Q: The target is a plasmid stabilization protein from Rhizobiaceae: MPVYRLEYHPRAEQDLVDIHKFIEDYSGKITADRKLAEIEAATYRLADLPKIGSIRDDLRPRLRAIPAAEKAVICFTVDDETRTVFIICVGYAGSNWERQIKGRK
The starting binder is a nanobody, numbered sequentially: QWQLVESGGGLVQAGGSLRLSCTASGFLLSLRLSGWYRQTAGNEREWVAFIRPLGETKYADSVKGRFTISRDNAKNTVYLQMNSLKPEDTAVYYCAADIVRRGKDTIYWGQGTPVTVSS
How does it sit?

A: In CDR1, L28 and L31 lie against target helices around L16, S30 hydrogen-bonds to target E40, and R32 pairs with target E13. CDR2 touches target Y44, while CDR3 follows the target strand from R5 to E7. All structures and outcomes here are computed, not measured.

Q: Do the binder mutations S to Y at position 30, R to Q at 32 and G to N at 103 gain affinity?

A: No, predicted affinity falls sharply, and no reliable pose emerges. Glutamine cannot keep the salt bridge to target E13, but the other mutations also alter contact sites, so the cause is unresolved.

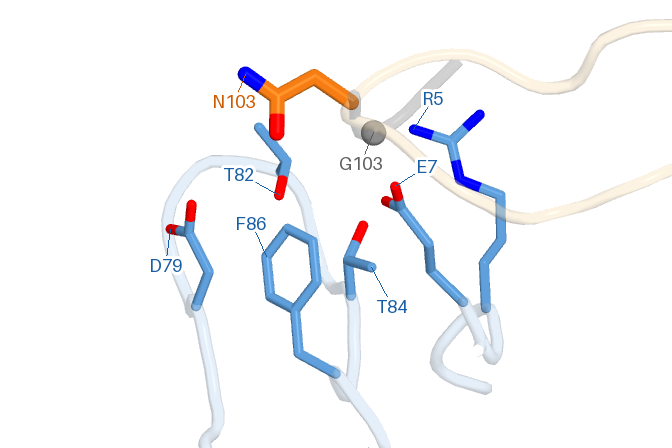
G to N at position 103, overlaid on the earlier pose near target R5 and E7, with the old side chain gray, the new orange and target residues blue. Only one of the repeated predictions is pictured each time, with dashes for its possible hydrogen bonds; the text goes by what most predictions agree on, which may be fewer bonds.

Q: What do S to D at position 30, L to F at 31 and R to K at 101 do to the interaction?

A: They greatly loosen the modelled interaction, leaving the placement uncertain. Aspartate may repel target E40, where serine offers a hydrogen bond.

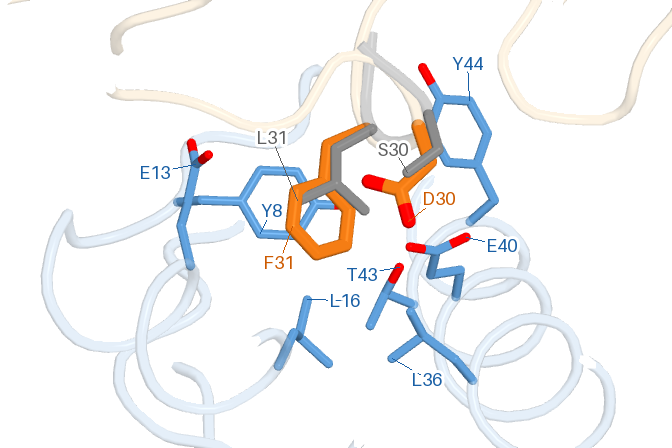
L to F at position 31 and S to D at 30, overlaid on the earlier pose near target L16 and E40.

Q: Does R to S at position 101 strengthen or weaken the complex?

A: It weakens the predicted complex severely. R101 only grazes target E7, so the contacts don't explain why serine leaves no dependable pose.

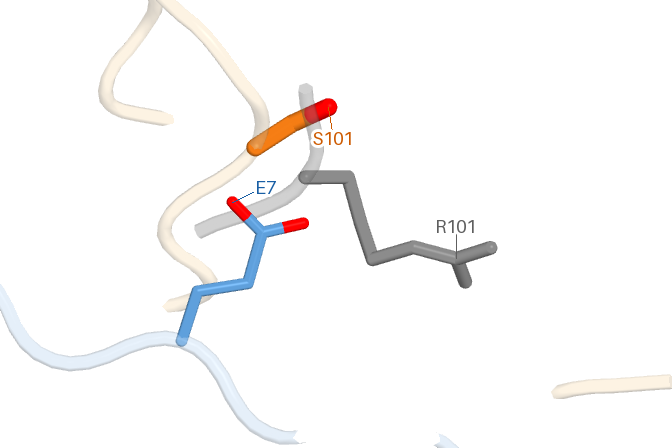
R to S at position 101, near target E7.

Q: How do F to G at position 27, P to E at 53 and G to Y at 103 alter the interaction?

A: The computed interaction is much diminished, its geometry unclear. P53 rests on target Y44, and G103's backbone bonds to target R5 and E7. Changing glycines and prolines may reshape the loops.

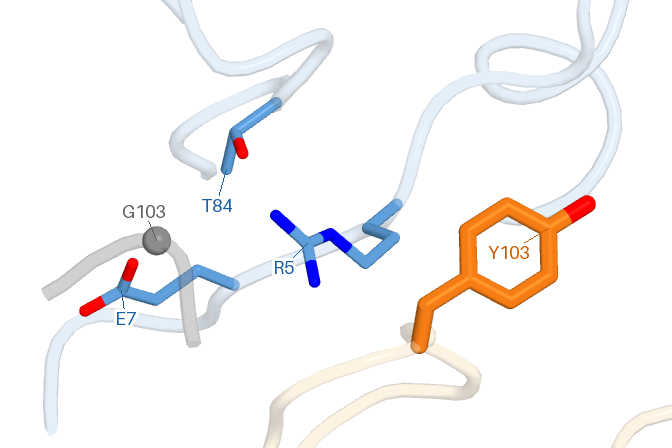
G to Y at position 103, overlaid on the earlier pose near target R5 and E7.

Q: Do L to Q at position 28, R to K at 101 and D to R at 105 sacrifice binding strength?

A: Yes, much predicted strength is lost, along with any clear pose. Glutamine may suit the nonpolar target L16 and V17 poorly, and R105 would replace a salt bridge to target R5 with like charges.

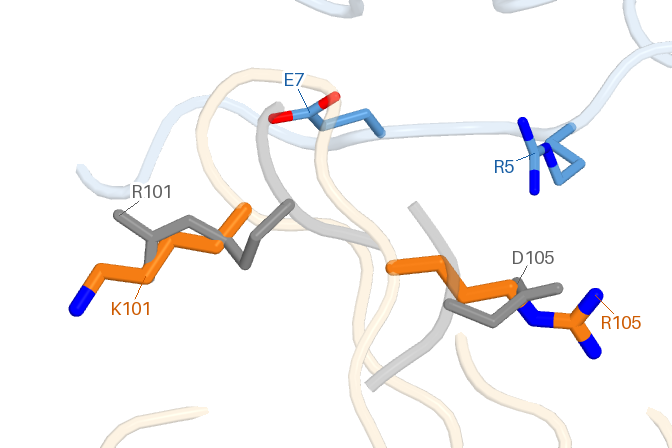
D to R at position 105 and R to K at 101, overlaid on the earlier pose near target R5 and E7.

Q: Is D to N at position 98 a gain-of-affinity mutation?

A: Yes, predicted affinity improves, and this replaces the starting design as the template. Neither residue steadily touches the target, so removing the charge may act indirectly, perhaps through CDR3's shape.

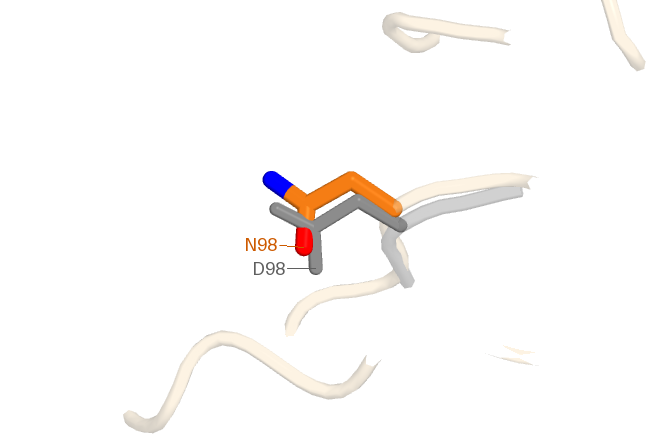
D to N at position 98, with no target residue close enough to draw.

Q: Say what L to N at position 31 does to the interaction.

A: It loosens the modelled interaction drastically, with no convincing pose. Leucine nestles among target Y8, E13, L16 and E40, and polar asparagine is probably costly to bury there.

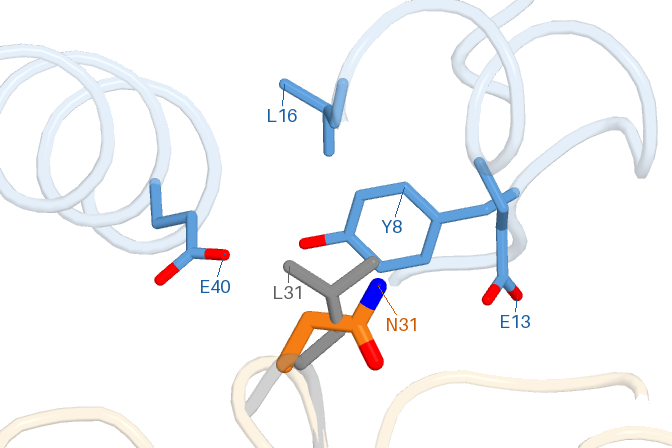
L to N at position 31, overlaid on the earlier pose near target Y8 and L16.

Q: Do S to R at position 30, L to F at 31 and R to K at 52 strengthen or weaken the complex?

A: They strengthen the predicted complex, and all three enter the template. Where serine hydrogen-bonds to target E40, the long, positive arginine forms salt bridges with target D33 and E40 and leans on L36. Phenylalanine reaches the hydrophobic target L36 and I39. Position 52 makes no steady contact either way. Binder W2 and F27 now meet target E13, which loses its bond to L28's backbone. This round alone cannot divide the credit.

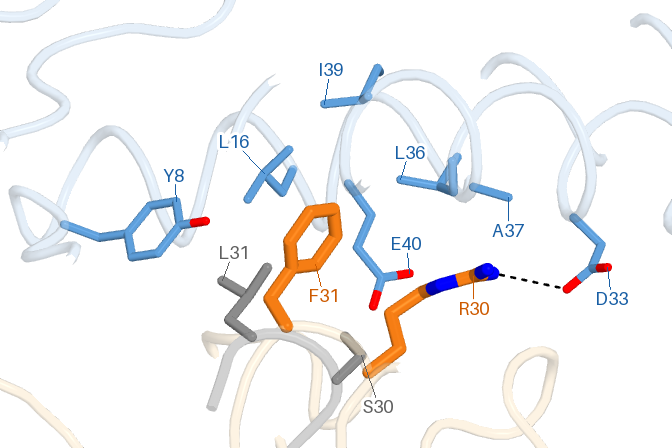
L to F at position 31 and S to R at 30, near target D33, L36, I39 and E40.

Q: How do L to P at position 33, S to T at 34 and R to Y at 102 alter the interaction?

A: The computed interaction is enhanced, and the template takes all three. Binder positions 33 and 34 still lack steady contacts, Y102 keeps the backbone bond to target E7, and P53 gains contact with target E40. Proline might stiffen CDR1, though its effect isn't isolated.

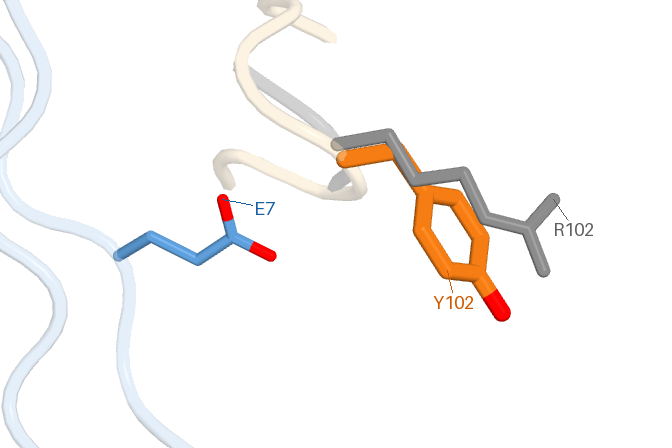
R to Y at position 102, near target E7.

Q: Do L to A at position 54, V to R at 100 and R to I at 101 sacrifice binding strength?

A: Yes, predicted strength drops steeply, and the pose becomes uncertain. Alanine offers target E40 less surface than leucine, and arginine may be repelled by target R5, where valine fits against the strand.

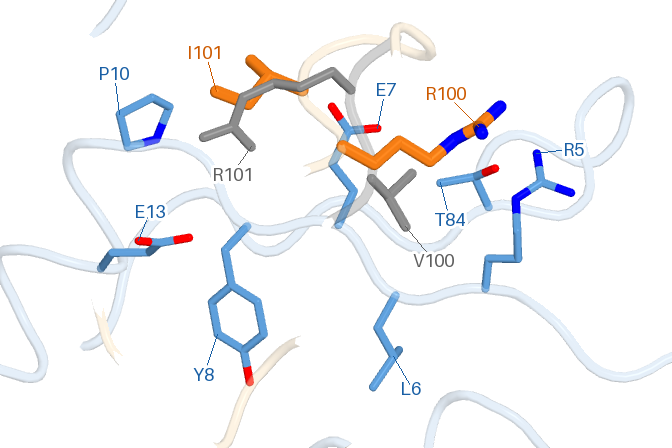
V to R at position 100 and R to I at 101, near target R5, L6 and E7.

Q: Do L to W at position 28, R to E at 101 and D to N at 105 gain affinity?

A: No, expected affinity is far lower, without a trustworthy pose. Tryptophan may crowd leucine's place on target L16 and V17, glutamate may repel target E7 and E13, and asparagine lacks the charge that pairs with target R5.

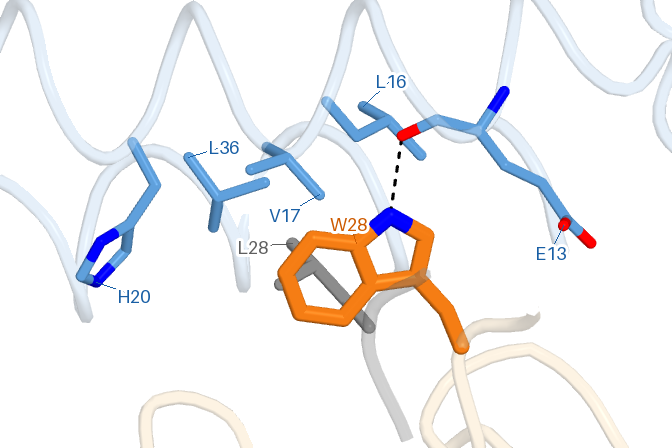
L to W at position 28, near target L16 and V17.

Q: What does F to L at position 31 do to the interaction?

A: It loosens the predicted interaction greatly. Leucine still touches target Y8 and L16 and picks up E13, but loses L36, I39 and E40. Binder W2 and F27 also leave target E13. This lone reversal suggests that the larger ring spans the site between the helices better.

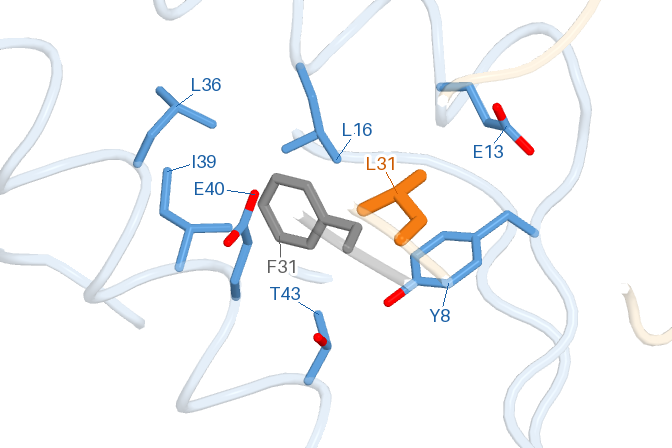
F to L at position 31, near target Y8, L16, L36 and I39.

Q: Do R to S at position 30, F to L at 31 and V to T at 100 strengthen or weaken the complex?

A: They weaken the modelled complex substantially. The salt bridges to target D33 and E40 give way to a hydrogen bond with E40, and leucine misses target L36 and I39. Threonine keeps target R5 but loses L6 and E7.

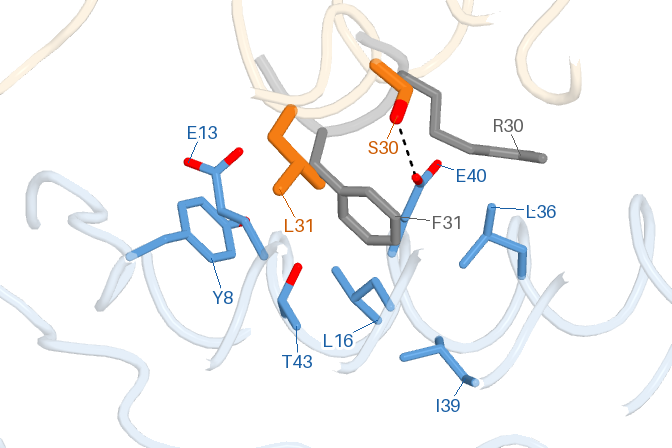
F to L at position 31 and R to S at 30, near target L36, I39 and E40.

Q: State how F to L at position 31, V to T at 100 and Y to R at 102 alter the interaction.

A: The predicted interaction is heavily diminished. R102 keeps the backbone bond to target E7, but leucine again misses target L36 and I39, threonine loses target L6, and R30 parts from target D33. Removing the ring at 31 may be enough to explain this.

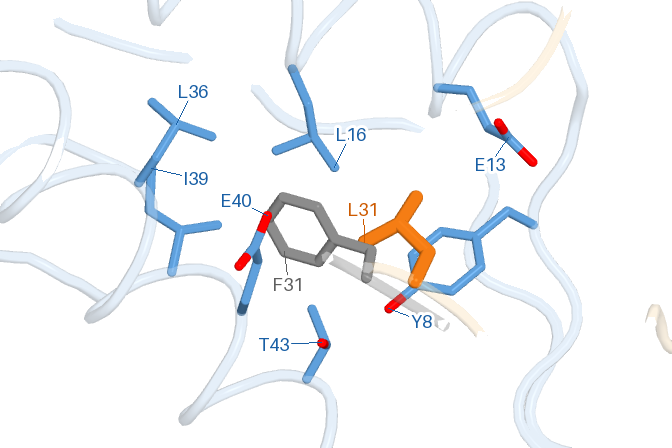
F to L at position 31, near target L16, L36 and I39.

Q: Do F to G at position 27, R to G at 30 and L to I at 54 sacrifice binding strength?

A: Yes, computed strength falls a long way, and no settled pose remains. Glycines can replace neither F27's packing against target E13 nor R30's salt bridges, and may make CDR1 too flexible. Isoleucine could also disturb the contact with target E40.

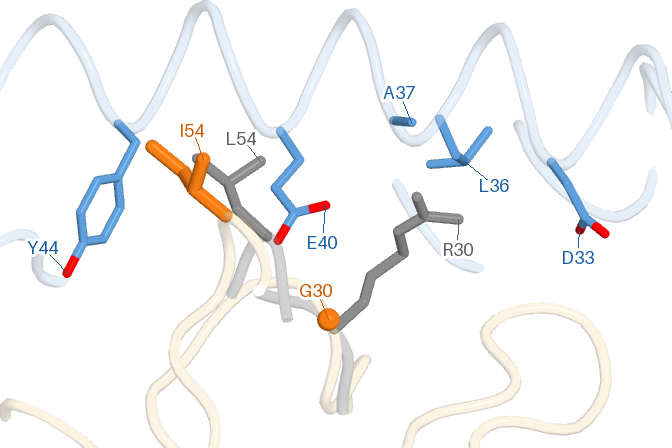
R to G at position 30 and L to I at 54, near target D33 and E40.

Q: Do R to F at position 30, F to L at 31 and P to G at 53 gain affinity?

A: No, predicted affinity is much reduced, with the placement in doubt. Besides repeating the costly change at 31, this removes the charge facing target D33 and E40 and the proline lying against target E40 and Y44.

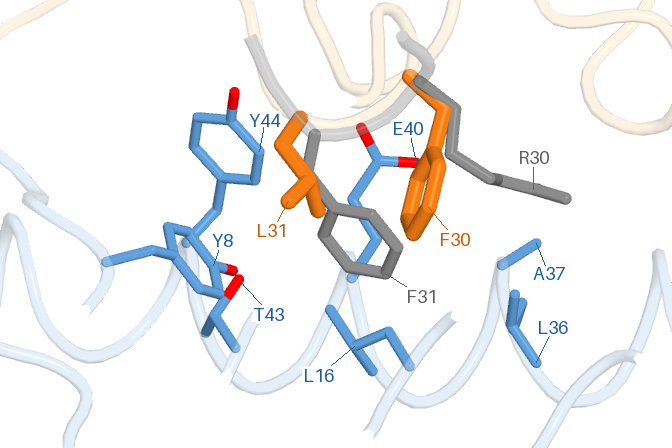
F to L at position 31 and R to F at 30, near target L36 and E40.

Q: Say what G to N at position 103 does to the interaction.

A: It loosens the modelled interaction severely, leaving no reliable pose. G103's backbone bonds to target E7, perhaps in a turn that tolerates a side chain poorly.

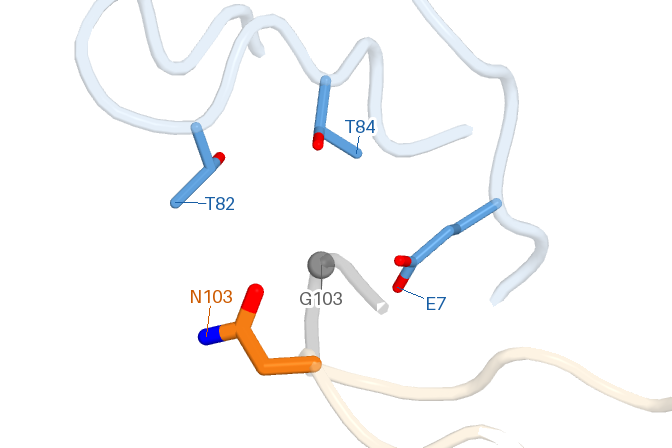
G to N at position 103, near target E7, T82 and T84.

Q: Which design comes out best?

A: The template from round nine, predicted to bind far better than the start. It carries R30, F31, P33, T34, K52, N98 and Y102: QWQLVESGGGLVQAGGSLRLSCTASGFLLRFRPTGWYRQTAGNEREWVAFIKPLGETKYADSVKGRFTISRDNAKNTVYLQMNSLKPEDTAVYYCAANIVRYGKDTIYWGQGTPVTVSS

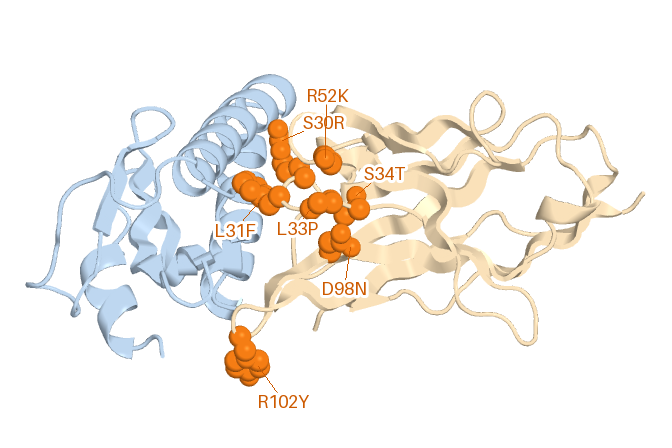
The final complex, with the target pale blue, the binder pale orange and side chains that differ from the start as orange spheres.

Q: What does this target want from a binder?

A: On the helices, the predictions favor phenylalanine at binder position 31, reaching target Y8, L16, L36 and I39. They also favor a long, positive side chain at 30 facing target D33 and E40, though that mutation never appears alone. The best design keeps hydrophobic F27, L28, P53 and L54 nearby, with R32 opposite target E13.

Along the strand, they favor backbone bonds from binder 102 and 103 to target E7, with glycine at 103. Compact, nonpolar V100 and acidic D105 appear to suit the stretch around target R5, on evidence from combined mutations. R101 and N98 each matter despite little or no contact.

The predictions argue against a smaller or polar residue at 31, added bulk at 103, replacing R101 and, more tentatively, setting like charges across the interface.